Mutations in a minibinder against Bacillus subtilis YrkC

The target was the cupin type-2 domain of the uncharacterized Bacillus subtilis protein YrkC.

Target sequence: LMSLGIGEDIGLEIHPNVDQFLRIEQGRGIVKMGKSKDHLNFQRNVYDDSAIVVPAGTWHNVINTGNTPLKLYSIY

Starting binder sequence: GKYVQRELDVTIEARDGGGRKKRRITMSIEMKESVSLERVRRFVKRSFKAAFSEPSSARREAAIRQTMRRLRELANQ

Co-folded model of the target and the binder:
Amino acid sequence: LMSLGIGEDIGLEIHPNVDQFLRIEQGRGIVKMGKSKDHLNFQRNVYDDSAIVVPAGTWHNVINTGNTPLKLYSIY
Amino acid sequence: GKYVQRELDVTIEARDGGGRKKRRITMSIEMKESVSLERVRRFVKRSFKAAFSEPSSARREAAIRQTMRRLRELANQ
């Protein structure tokens, strides 16, 4: 389980060989995904109980855009 | 066949412990052009609904992992 402070992010990352599931437990944020680190053209607001599927080989980041801690967890 | 990038947003209602919860699932996923987006949408809705209905966290996690594997298989058909 991760907790992101206001304005923090998990960091731009790629997992070349594993799919990732993310669930927002509490808070609000934005998920960004793309096939290159310079072009994260898929973006969605996420909040309590949102789930995100990040396929293998997809650059991604999640940023806390809310005014409370963003709590989330991942499954690989 | 050729691969295309698809965006998918679904909302499901499933029991999660003591009550029903609405849960949004969002993804950007590469799939073969021949694969029907509507078929994938139906699979995602039914499979994640079943996974989130599992009564224990260990079983839900396992069901989520299996759903992710099957989604990858479906995207490559």
């Amino acid at each position: 389980l991760m907790s992101l402070g206001i304005g923090e992010d998990i960091g731009l990352e790629i997992h070349p060989n594993v799919d990732q599931f993310l669930r927002i437990e509490q808070g609000r944020g934005i998920v960004k995904m793309g096939k290159s680190k310079d072009h994260l053209n898929f973006q969605r607001n996420v909040y309590d109980d949102s789930a995100i599927v990040v396929p293998a080989g997809t650059w991604h980041n999640v940023i806390n855009t809310g005014n409370t801690p963003l709590k989330l967890y991942s499954i690989y | 066949g050729k691969y295309v990038q698809r965006e998918l947003d679904v909302t499901i209602e499933a029991r999660d412990g003591g009550g029903r919860k609405k849960r949004r699932i969002t993804m950007s996923i590469e799939m073969k052009e021949s694969v029907s987006l509507e078929r994938v949408r139906r699979f995602v809705k039914r499979s994640f609904k079943a996974a989130f209905s599992e009564p224990s966290s260990a079983r839900r996690e396992a069901a989520i992992r299996q759903t992710m594997r099957r989604l990858r298989e479906l995207a490559n058909q």

All structures and outcomes described here were computed, and remain predictions that no experiment has checked.

Round 1. The starting binder, which served as the first reference, received T26F and E61A, and predicted binding weakened. On binder strand 2, Phe26 kept the backbone hydrogen bonds to target Ala51 and Val53 but leaned on target Val46 instead of Ile52. On helix 2, Ala61 still met target Ile75. Binder Asp9 lost its salt bridge to target Arg44. Neither mutation could be blamed alone, and both were dropped.

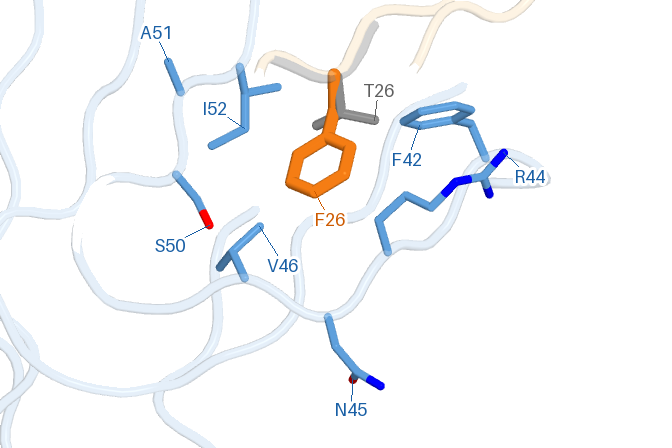
T26F near target Val46 and Ile52, with the old side chain gray, the new one orange and target residues blue. These views use one predicted model apiece and draw its polar contacts as dashes; the discussion ignores those that don't recur across predictions.

Round 2. L71I appeared detrimental to modelled binding and was discarded. On binder helix 2, Leu71 had grazed target Val53, whereas Ile71 made no lasting contact, and binder Ile64 came away from target Ile75. Branching close to the backbone may have shifted the helix.

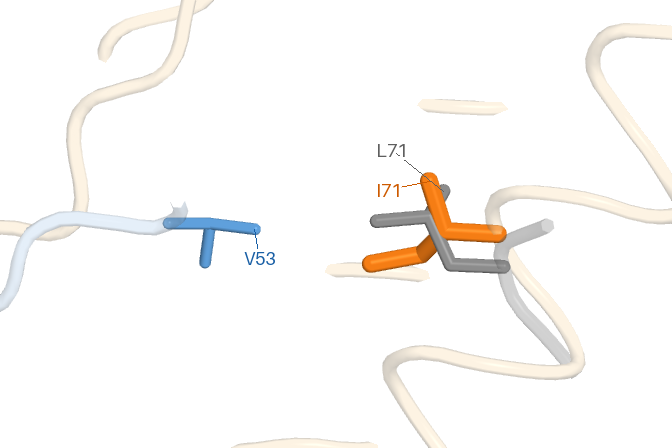
L71I beside target Val53.

Round 3. The modelled complex suggested that F48W loosened binding relative to the reference. On binder helix 1, tryptophan met target Phe21 and Val53 as phenylalanine had, but binder Phe52 lost contact with target Phe21. The larger ring may have crowded its neighbour, and Phe48 stayed.

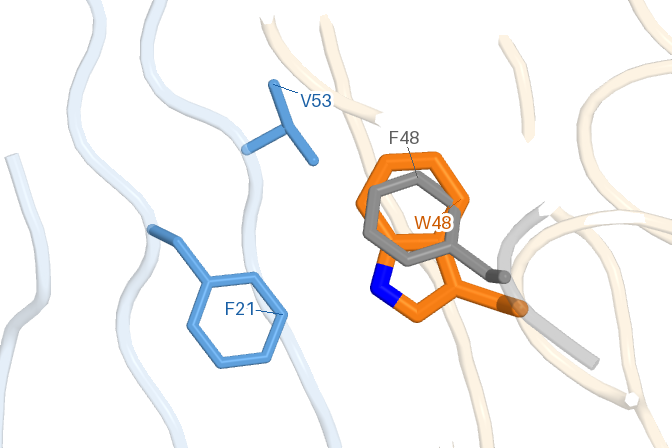
F48W beside target Phe21 and Val53.

Round 4. The binder was changed by I29Y and F48V, with no net effect on predicted binding. On strand 2, Tyr29 kept isoleucine's contact with target Pro55, reached target Val53 and hydrogen-bonded to target Asp19. The smaller binder Val48 only skimmed target Phe21 and Ala51. A gain may have offset a loss; neither mutation was kept.

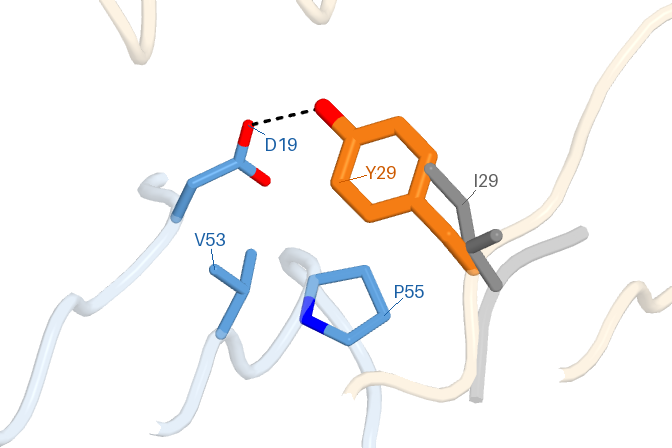
I29Y with target Asp19, Val53 and Pro55.

Round 5. E7S appeared inconsequential for predicted binding and was set aside. On binder strand 1, serine still touched target Phe42 but lacked glutamate's salt bridge to target Arg44, suggesting that this charge pair was dispensable.

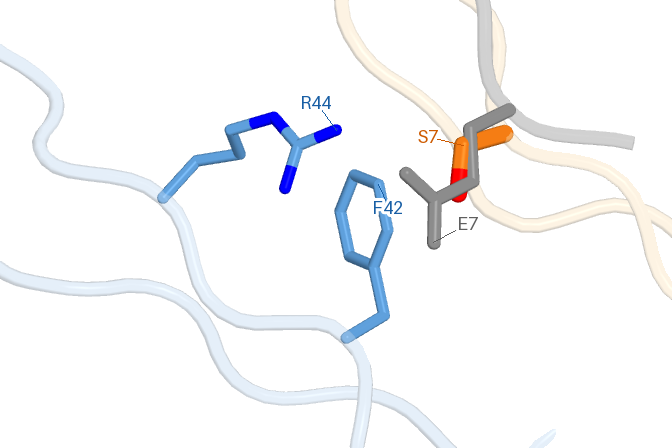
E7S with target Phe42 and Arg44.

Round 6. The model suggested that R24P and T26Y tightened binding, and this variant became the reference. Both strand 2 positions kept their backbone hydrogen bonds. Binder Pro24 added packing against target Tyr47 and Ser50, while binder Tyr26 exchanged target Ile52 for Phe42, Arg44 and Val46. Wider coverage along the paired strand may have helped, though the credit could not be divided.

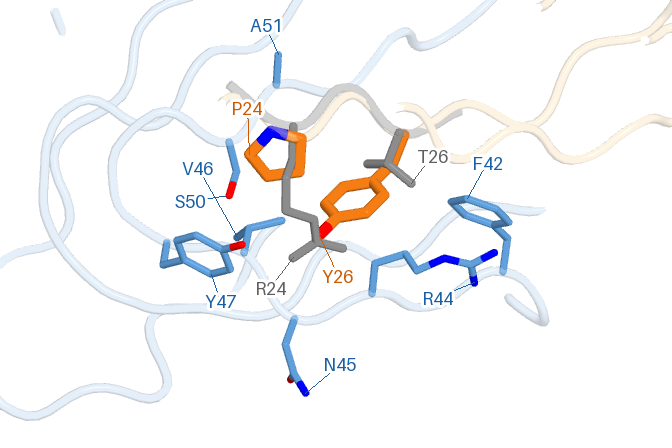
T26Y and R24P with target Phe42, Arg44, Val46, Tyr47 and Ser50.

Round 7. The new reference received P24V and M68N, and predicted binding was impaired. Binder Val24 kept the backbone bond to target Ala51 but lost proline's packing. On helix 2, Asn68 only brushed target Asp19, Gln20, Phe21 and Val53, where methionine had rested. A short polar side chain probably suited this partly hydrophobic patch poorly, although either mutation could have contributed. Both were dropped.

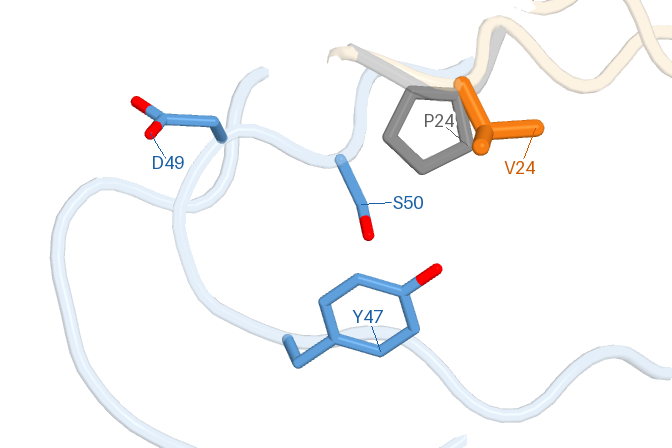
P24V near target Tyr47, Asp49 and Ser50.

Round 8. Y26V with S57R appeared neutral for modelled binding, so the reference stood. Binder Val26 kept the backbone bonds and the contacts with target Phe42 and Arg44, trading target Val46 for Ile52. Position 57, on helix 2, had no stable target contact in either form. An aromatic ring at binder position 26 thus seemed optional.

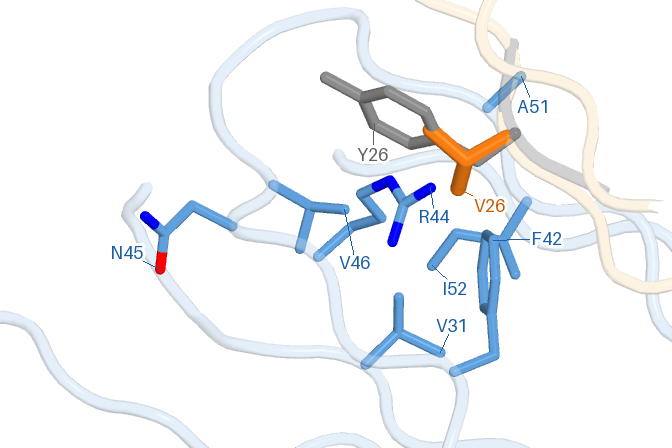
Y26V among target Phe42, Arg44, Val46 and Ile52.

Round 9. The modelled complex indicated that I64K greatly loosened binding, and it was rejected. On binder helix 2, Ile64 had spanned target Phe21 and Ile75, but lysine met only Phe21. Binder Phe52 and Arg65 also lost their packing on this patch. Placing a charge against hydrophobic side chains was a likely cause.

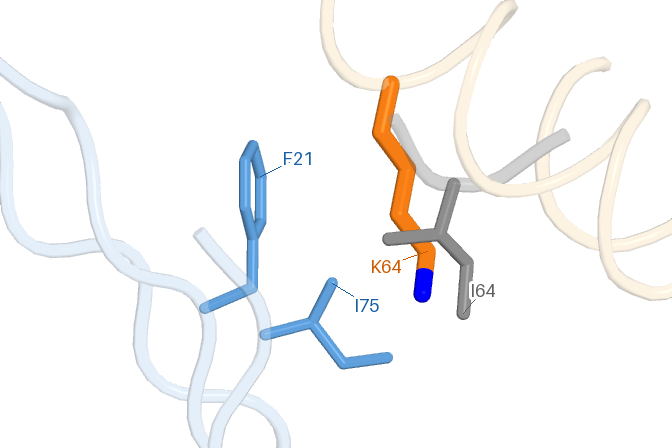
I64K beside target Phe21 and Ile75.

Round 10. The binder took on D9E and S28L, and predicted binding stayed about level. On strand 1, Glu9 preserved the salt bridge to target Arg44 and also lay against it. On strand 2, Leu28 reached beyond target Phe42 to Met33 and Pro55, while binder Ile29 lost its hold on that proline. The added contacts brought no clear benefit, and neither mutation was retained.

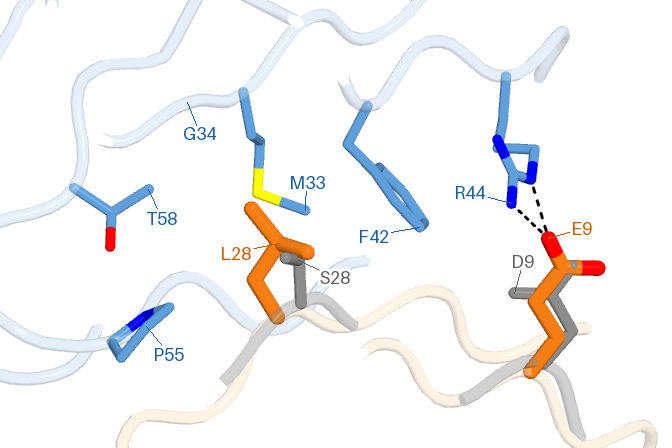
S28L and D9E with target Met33, Phe42, Arg44 and Pro55.

Round 11. K21N, Y26Q and I64L together appeared highly detrimental to predicted binding and were discarded. Position 21, on strand 2, remained at the fringe of target Asp49. Binder Gln26 gained a hydrogen bond to the backbone of target Asn45 but lost target Phe42 and Val46. Binder Leu64, like lysine before it, missed target Ile75, hinting that shape mattered there, although its effect was not isolated.

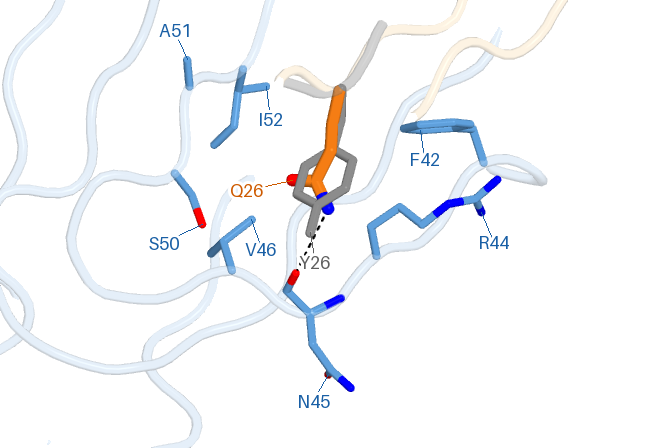
Y26Q among target Phe42, Arg44, Asn45 and Val46.

Round 12. The model suggested that Q5E left binding essentially unchanged, and the reference stood. On binder strand 1, Gln5 had rested against target Lys35. Glutamate hardly reached that lysine and formed no salt bridge despite its opposite charge.

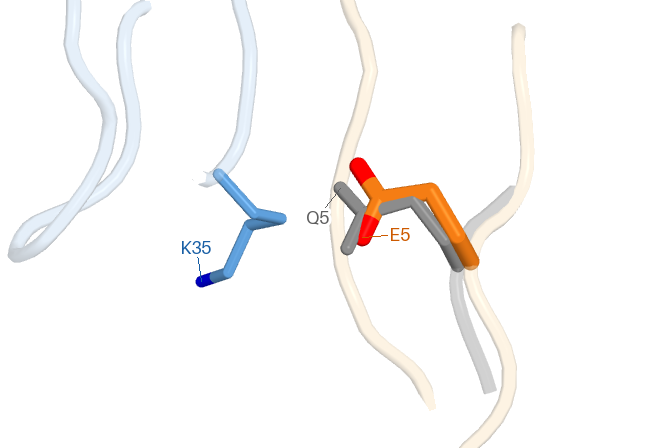
Q5E near target Lys35.

Round 13. The binder was changed by D16Q, R23I and R69A, and predicted binding improved greatly. On strand 2, binder Arg23 had formed a salt bridge with target Asp49 but sat near another positive charge, the target's own Arg23. Isoleucine removed that conflict and lay against target Asp49. On strand 1, Gln16 hydrogen-bonded to target Arg23, which aspartate had only grazed. Position 69, on helix 2, held no lasting contact before or after. Relief of repulsion was a plausible but untested explanation, and all three mutations entered the reference.

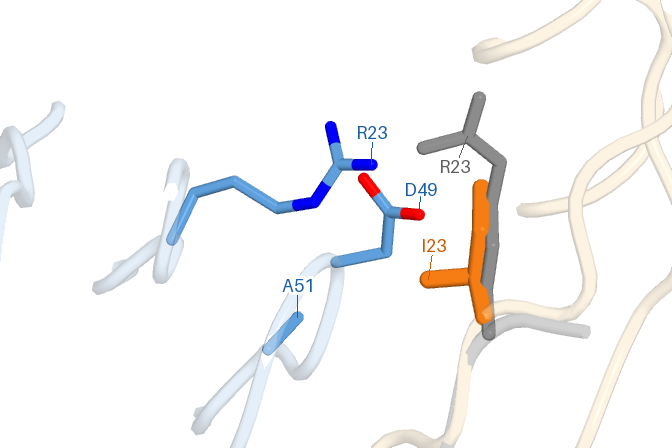
Binder mutation R23I with target Arg23, Asp49 and Ala51.

Round 14. Q16I, P24I and Y26W appeared to make little difference to modelled binding and were not kept. Binder Ile16 lost the hydrogen bond to target Arg23, while binder Ile24 gave up target Tyr47 but added a backbone bond to target Asp49. Binder Trp26 still covered target Phe42 and Arg44, though not Val46. These changes may have been small or may have cancelled.

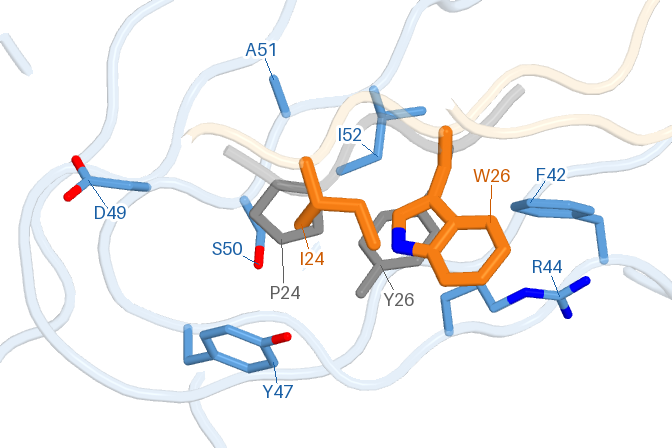
Y26W and P24I with target Phe42, Arg44, Tyr47, Asp49 and Ser50.

Round 15. The modelled complex suggested that E38A did not alter binding. Neither side chain at this helix 1 position had a stable contact with the target, consistent with the outcome, and the reference kept Glu38.

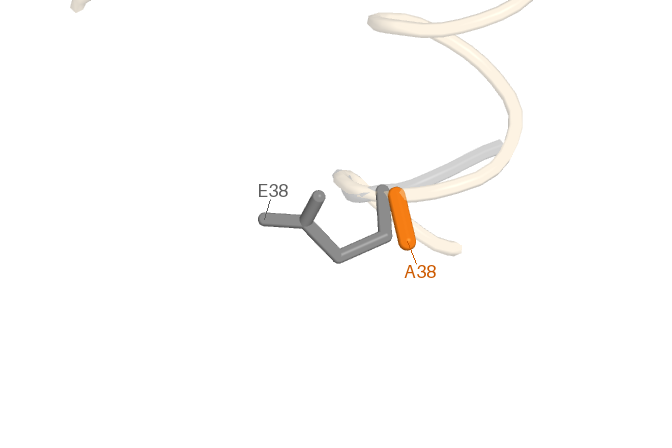
E38A, with no target residue close enough to be drawn.

Round 16. The binder received E7Q and L71F, with no net predicted effect. Binder Gln7 stayed against target Phe42 and replaced the salt bridge to target Arg44 with a hydrogen bond. Binder Phe71 reached target Val53, which the reference's leucine did not reliably touch. Neither mutation was carried forward.

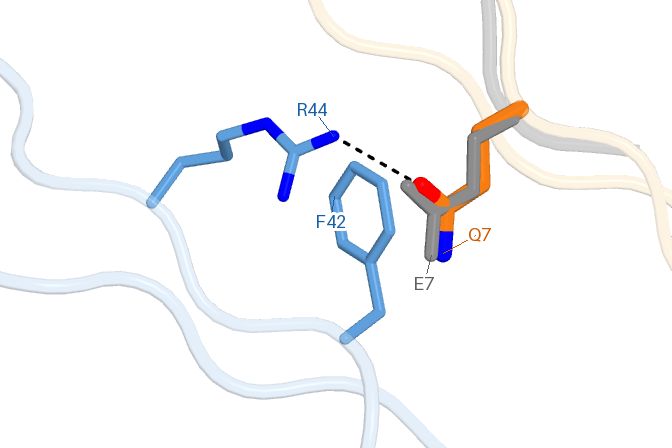
E7Q with target Phe42 and Arg44.

Round 17. I25M and M68L appeared inconsequential for computed binding and were set aside. On strand 2, Met25 added target Phe21 to the existing contact with target Ala51. Binder Leu68 met target Val53 in place of Gln20 and Phe21, so hydrophobic coverage seemed to have been redistributed.

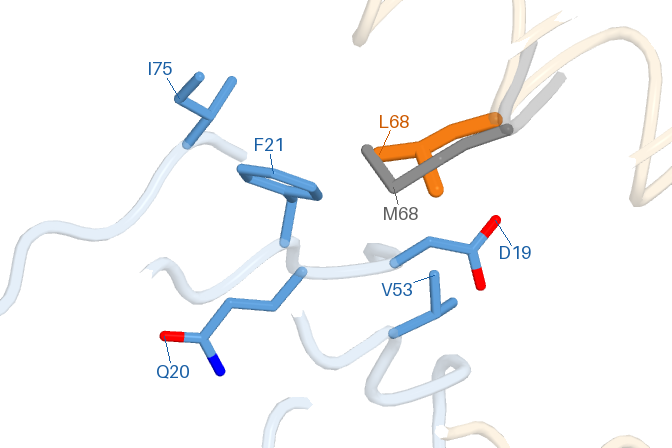
M68L near target Gln20, Phe21 and Val53.

Round 18. The model suggested that F52Y left binding about the same, and it was not adopted. On binder helix 1, phenylalanine had lain against target Phe21 and Arg23. Tyrosine instead hydrogen-bonded to that arginine, apparently an even exchange.

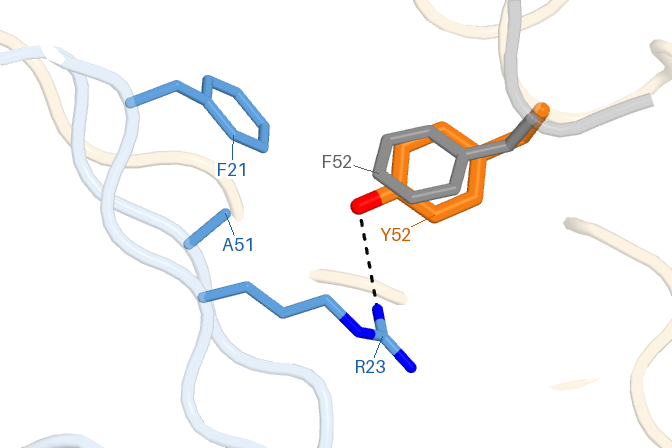
F52Y with target Phe21, Arg23 and Ala51.

Round 19. The binder was changed by F52L, and predicted binding improved slightly, so the mutation was kept. Binder Leu52 retained target Phe21 but left target Arg23, against which binder Ile23 now settled. The smaller side chain may have eased local packing, though the contacts did not clearly explain the gain.

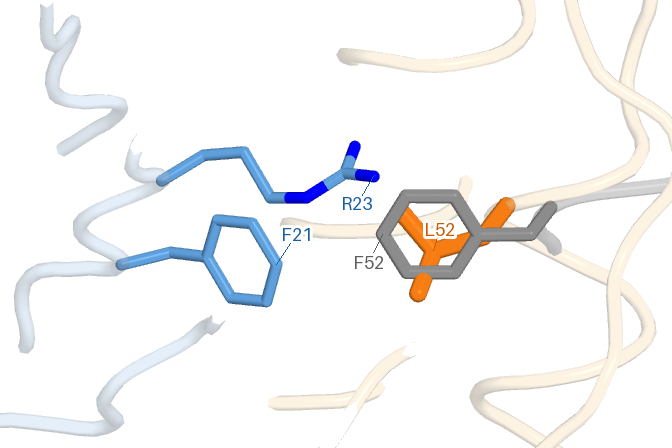
F52L beside target Phe21 and Arg23.

The best design overall carried D16Q, R23I, R24P, T26Y, F52L and R69A. It was predicted to bind far better than the start, with a confidently modelled interface.

Final binder sequence: GKYVQRELDVTIEARQGGGRKKIPIYMSIEMKESVSLERVRRFVKRSFKAALSEPSSARREAAIRQTMARLRELANQ

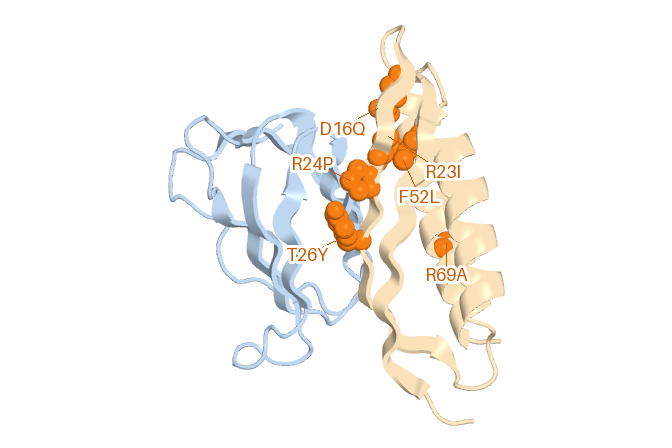
The whole final complex, with the target pale blue, the binder pale orange and side chains that differ from the start as orange spheres.

The predictions favored a binder whose strand 2 paired with the backbone of target Ala51 and Val53 through positions 24 and 26. Proline and tyrosine served well there together, although variants with isoleucine at 24, or valine or tryptophan at 26, held level. Near target Arg23, they favored uncharged binder residues, Gln16 and Ile23, over the combination that placed arginine beside arginine.

They also favored hydrophobic cover over target Phe21, Val53 and Ile75, supplied by binder Phe48, Leu52, Met68 and especially Ile64. The clearest things to avoid in the binder were lysine at 64, tryptophan at 48 and isoleucine at 71. Leu64, Asn68, Val24, Gln26 and Phe26 were suspect only as parts of losing combinations. Binder Glu7, Asp9, Lys21 and Arg72 formed salt bridges in the final model, but varying those to target Arg44 brought no predicted gain.